Sequence variants of a minibinder against ribonuclease VapC

The target was bacterial ribonuclease VapC: MILLDTDVVSAMMAPTPPKSVIDWLNRQDTVALYLSTITMAEIGYGLWVLPDGKRRRYLAERFDRFVADGFEQRVLDFDRRAAMLYAEVMGERRAMGRPLAVLDDQIASIARAHRLSVATRNVRDFEHCGVDLVNPFESQGR

The starting design was a 65-residue minibinder: MSEEKKRLIEELAKYLSGEDSMKFFLKKRGPPTIVEAMLMAFAGLTPEELEIFKEKAKEYLKERE

Predicted starting complex, target first:
């Protein structure tokens, strides 16, 4: 079971999504894919900073539909258990001189709390967080 | 549906059907898959247009056999 990082979701929102990401998604069991509220916050802020107007409102409405149709109940919160793991994840990374960005620590902590892998373009950002990693952008085609 | 939309659907079906993974997409049943949700949300396909997309994708996959 796999938690999608924000960069994977952003790639899916592009006018021409990368083939590697689409191929990877098609091979996955849909019920095994998860989203976090951290990614919702990141995408939501990215839309907020667009010029106000029809396009911003259109994309916001479409993103809400995408989450509802594609993930249903598989949207994970940064809850109390993830918050407890946050300190351990960051502490381990700081001990090796490689602190995480706050949002990446939160995503890793959610994934660790639920025993999920993390799908991300930047696997190096999530190394040593106690989670398995996959890079859909370099996934095996044929 | 405009002629421009028809061309977009065909181009997208050809683009994505270059990979064998589309046969998994075309076999799914039940609630929308992540890729279906993506196409409807971000490529702007209605459910009817999504079915047209699937028909075109099947054609391209058959051409590869």

All structures and binding effects were predicted computationally, and none was measured.

In trial 1, introducing L16A into the starting design, the first parent, decreased its predicted affinity. Leu16, in helix 1 of the binder, had packed against target Ile22, whereas the alanine variant could not be placed confidently on the target. A methyl group was probably too short to maintain this hydrophobic contact.

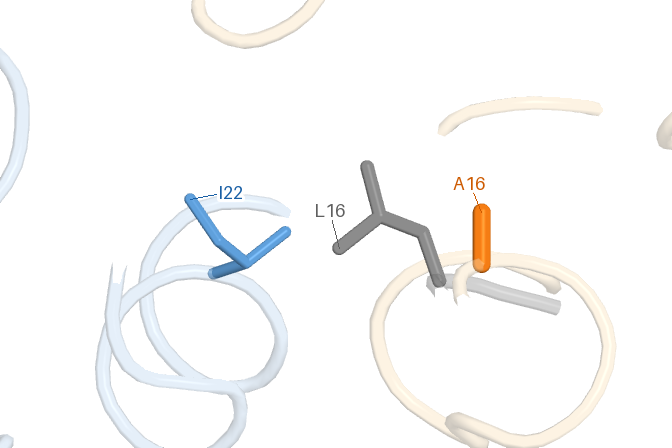
L16A laid onto the parent's pose, with the old side chain in gray, the new one in orange and target Ile22 in blue. The close-ups each come from a single predicted structure, whose polar contacts are dashed; the text follows the consensus of the predictions, so the two can differ.

Trial 2, L16E, was a predicted regression from the parent. No reliable binding arrangement emerged. Glutamate has more reach than alanine, but it would bring a charge to the nonpolar side chain of target Ile22, which likely made it a poor substitute for leucine.

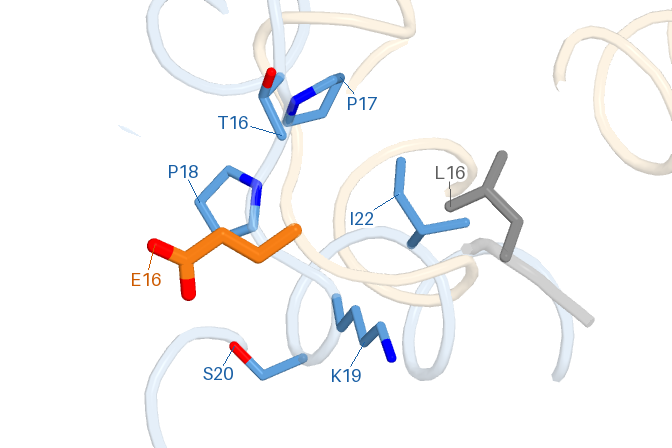
L16E laid onto the parent's pose, near target Pro17, Lys19 and Ile22.

For F42I, in trial 3, the prediction was weaker binding. Phe42, in binder helix 3, had rested against target Met13, Arg62, Phe63 and Phe66. With isoleucine the modelled complex was uncertain, suggesting that a smaller, branched side chain could not fill this partly aromatic site as the flat ring did.

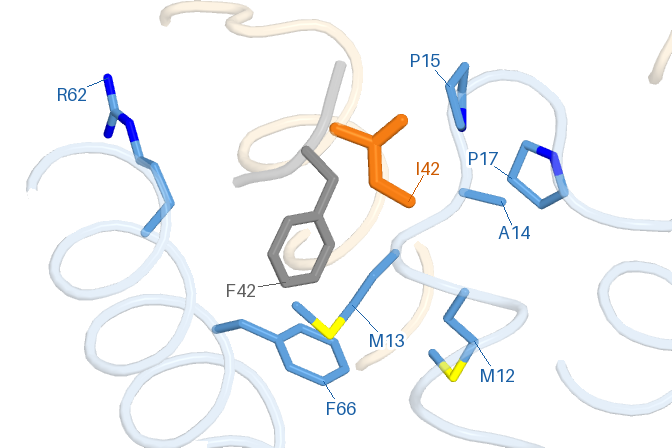
F42I superimposed on the parent's pose, with target Met13, Arg62 and Phe66.

Introducing S21K in trial 4 lowered the computed affinity. Ser21, in binder helix 2, had formed a hydrogen bond with target Asp23. Lysine could in principle pair with that carboxylate, but the variant had no dependable placement. The site may suit a short hydrogen-bond donor better than a long, flexible cation.

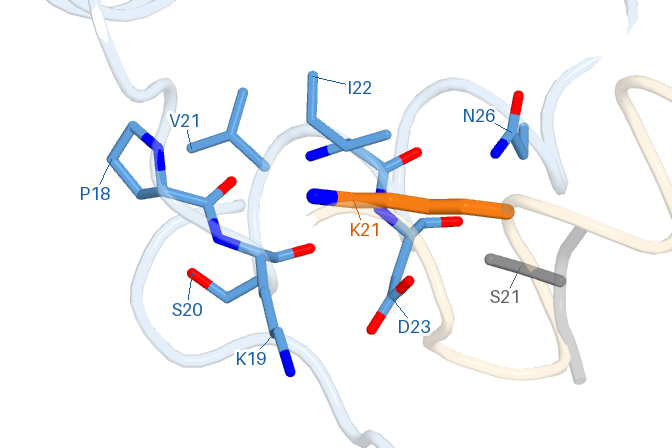
S21K laid onto the parent's pose, with target Ile22, Asp23 and Asn26.

Trial 5, L16Y, was a predicted improvement on the parent. Tyr16 lay against target Ile22, as leucine had. Elsewhere in the binder, Tyr15 gained contact with that isoleucine while Val35 and Met38 lost it, and Ser21 gained packing and a hydrogen bond with target Asn26. The larger ring appeared to preserve the hydrophobic contact while letting neighboring residues settle more favorably. This variant became the parent.

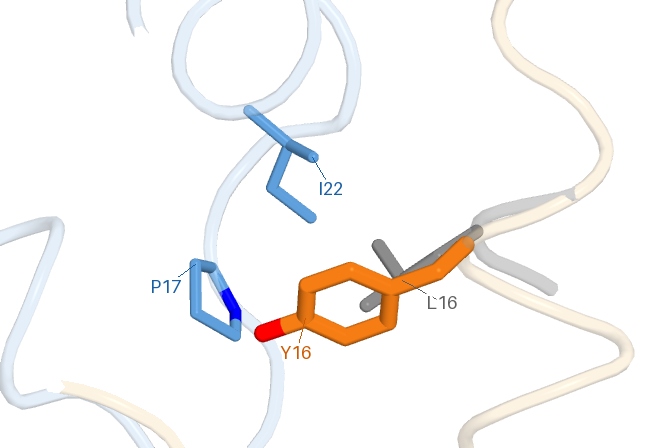
L16Y beside target Pro17 and Ile22.

For K28L, in trial 6, predicted binding was far worse. Lys28, in a binder loop, had donated hydrogen bonds to the backbone of target Asn26 and Gln28. A leucine side chain cannot make such bonds, which may explain why no well-defined complex was obtained.

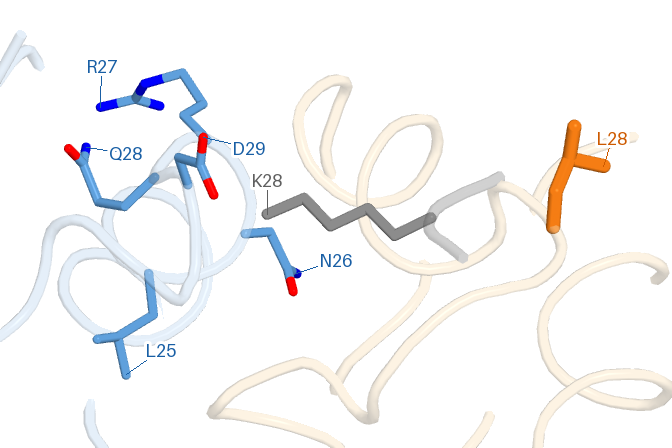
K28L superimposed on the parent's pose, with target Asn26, Arg27 and Gln28.

In trial 7, introducing S21D sharply decreased the predicted affinity. Binder Ser21 had been fitted against target Asp23 and Asn26 and hydrogen-bonded to both. The variant's position on the target was uncertain. Aspartate would replace the hydroxyl donor with a negative charge beside target Asp23, a plausible source of repulsion. Together with the lysine result, this pointed to a preference for a small, neutral, polar residue.

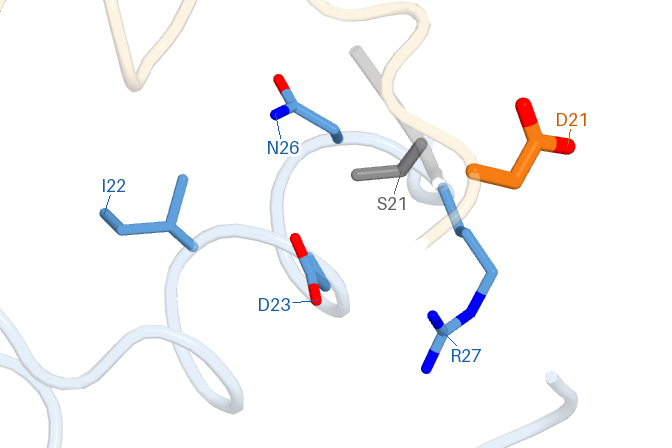
S21D with target Ile22, Asp23, Asn26 and Arg27.

Trial 8, Y16T, was a large regression from the parent in computed binding. It removed the binder ring that had covered target Ile22, and the variant could not be positioned reliably. Threonine, like alanine, was probably too short. The variants at position 16 were consistent with a need for a bulky, mostly nonpolar side chain.

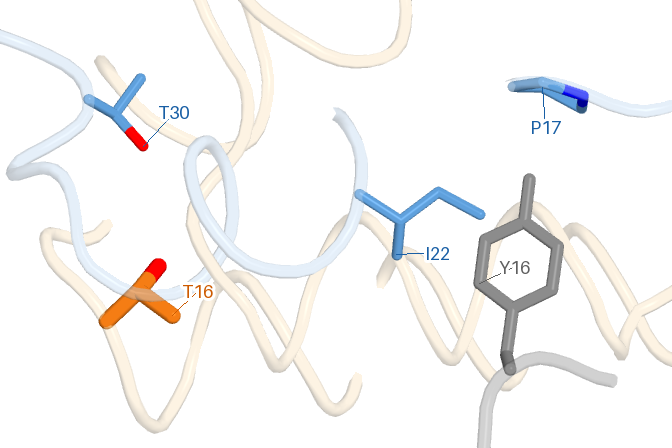
Y16T laid onto the parent's pose, near target Pro17 and Ile22.

For G44M, in trial 9, the prediction was much weaker binding. Gly44, in a binder loop, had only grazed target Arg62, and the methionine variant gave no trustworthy complex. So slight a contact did not explain the loss. The loop may require a backbone conformation that favors glycine, or may lack room for a side chain.

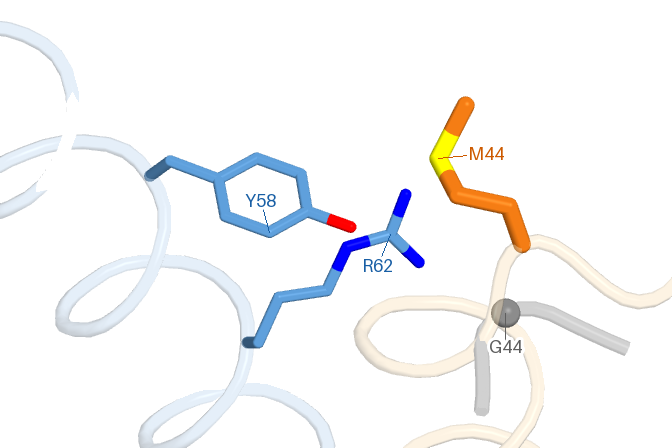
G44M superimposed on the parent's pose, with target Tyr58 and Arg62.

Introducing T33N in trial 10 greatly reduced the modelled affinity. Thr33, in the binder loop leading into helix 3, had made only marginal contact with target Thr30, yet the variant's binding mode was unresolved. The cause may lie within the binder, since threonine often caps the start of a helix, and asparagine, though also a capping residue, has a different geometry.

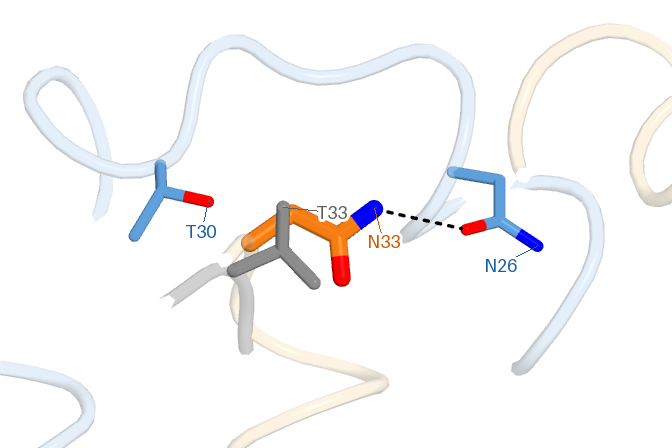
T33N beside target Asn26 and Thr30.

Trial 11, A41W, fell behind the parent in predicted binding. Ala41, in binder helix 3, had sat against target Phe66. No convincing arrangement was found with tryptophan, whose indole ring was probably too large for a space occupied by a methyl group.

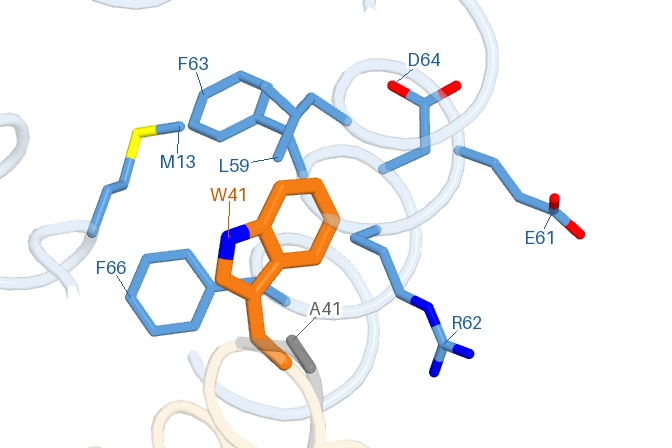
A41W laid onto the parent's pose, with target Arg62, Phe63 and Phe66.

For T33L, in trial 12, computed binding was far worse. The variant could not be placed with confidence, and the faint contact of binder Thr33 with target Thr30 again offered little explanation. Because both a polar and a nonpolar replacement fared poorly, a specific structural role for threonine seemed more likely than a simple preference in polarity.

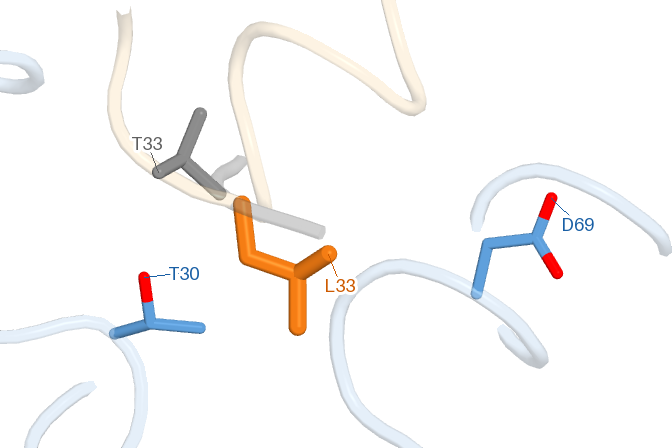
T33L superimposed on the parent's pose, with target Thr30 and Asp69.

In trial 13, introducing M38I caused a large drop in predicted affinity. Met38, in binder helix 3, had reached target Met12, Pro17, Leu25 and Phe66, whereas the contacts of isoleucine could not be assigned reliably. Both residues are hydrophobic, so shape probably mattered: flexible, unbranched methionine can extend between side chains that the shorter, stiffer isoleucine would miss or crowd.

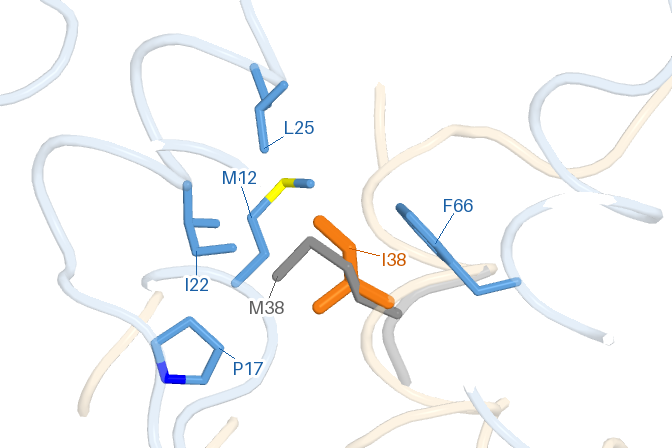
M38I among target Met12, Pro17, Ile22, Leu25 and Phe66.

Trial 14, V35A, was predicted to be a major step down from the parent. Val35, in binder helix 3, had packed against target Leu25, and the alanine variant had no clear binding mode. Trimming the side chain likely left a gap in the hydrophobic face of the helix.

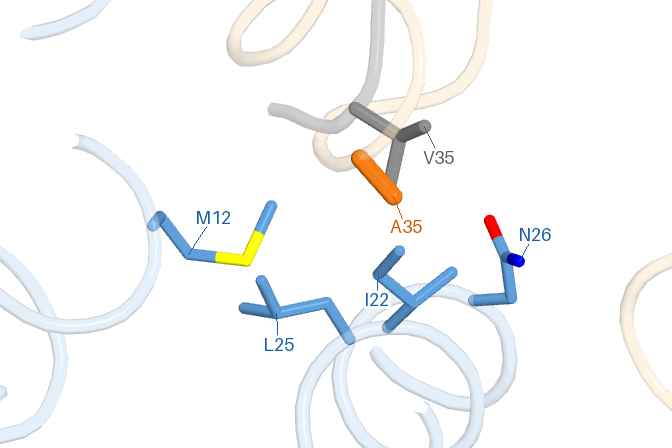
V35A with target Met12, Ile22, Leu25 and Asn26.

For A37I, in trial 15, predicted binding was far better. Ala37, in binder helix 3, had touched target Phe66 and Asp69, and isoleucine kept these contacts while extending to target Gly70. Binder Ile34 left that glycine and gained packing with target Met12 and a backbone hydrogen bond to target Thr30. Binder Ser21 also reached target Arg27, while binder Met38 lost contact with target Phe66. The added nonpolar bulk probably filled space that alanine had left open. The change was carried forward with L16Y.

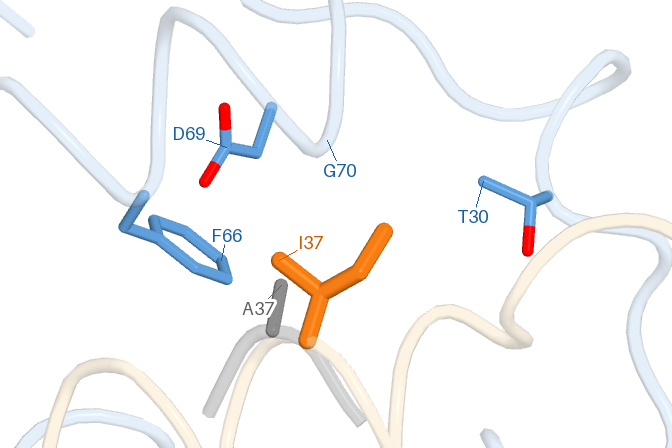
A37I with target Thr30, Phe66, Asp69 and Gly70.

Introducing E19A in trial 16 increased the predicted affinity. Glu19, in a binder loop, had lain against target Lys19 and Asp23, with its negative charge close to that of the aspartate. Alanine instead contacted target Lys19 and Ile22. Binder Tyr15 and Tyr16 gained packing with target Pro17, and binder Asp20 gained a backbone hydrogen bond to target Asp23. Binder Ser21 and Phe24 lost contact with target Arg27, and binder Lys28 lost its hydrogen bond to the backbone of target Gln28. Relief of charge repulsion and a closer fit of helix 1 plausibly outweighed these losses, and the change was retained.

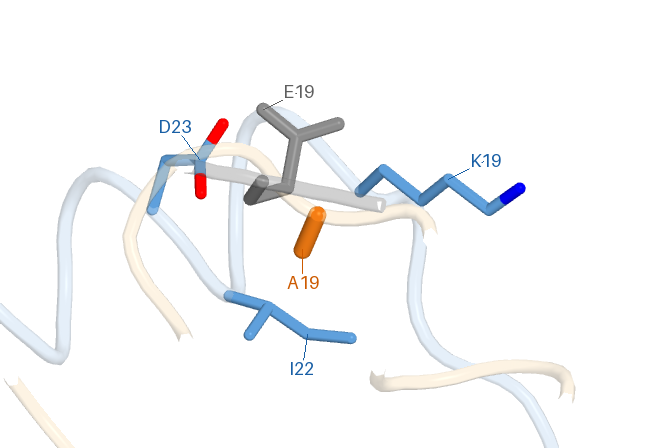
E19A beside target Lys19, Ile22 and Asp23.

The best design overall carried L16Y + E19A + A37I, had a confidently modelled interface and was predicted to bind far better than the starting design. Its sequence was: MSEEKKRLIEELAKYYSGADSMKFFLKKRGPPTIVEIMLMAFAGLTPEELEIFKEKAKEYLKERE

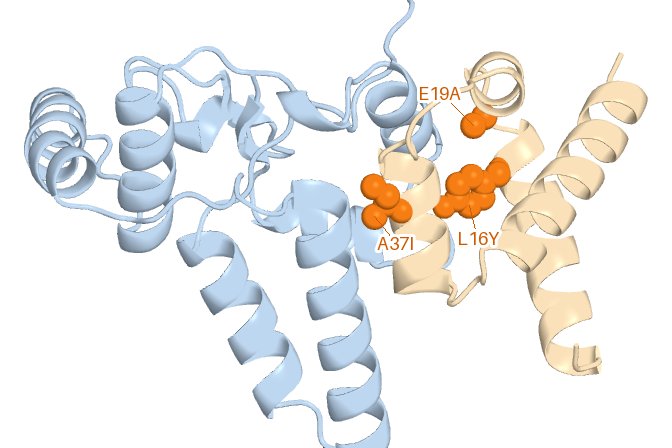
The final complex, with the target in pale blue, the binder in pale orange and the side chains changed by L16Y + E19A + A37I as orange spheres.

Taken together, the predictions favored a closely fitted hydrophobic face on binder helix 3, set against target Met12, Met13, Leu25, Phe63, Phe66 and Phe71. Binder Ile34 made broad contacts there, although it was never varied. Among the residues compared, this face did best with valine at 35, the bulk of isoleucine at 37, flexible methionine at 38, small alanine at 41 and an aromatic ring at 42. At the adjoining target surface, from Pro17 to Asn26, the models placed binder Tyr15 in the interface and favored a large aromatic residue at binder position 16, a small uncharged one at 19 and a short, neutral hydrogen-bond donor at 21.

The predictions disfavored acidic side chains at binder positions 19 and 21, near target Asp23, although binder Asp20 remained close to that charge and was not tested. They also argued against lysine at 21, short or acidic residues at 16, a smaller residue at 35, isoleucine at 38 or 42, and a bulky ring at 41. In the binder loops, they favored keeping Lys28, Thr33 and Gly44, even though the last two had scarcely contacted the target.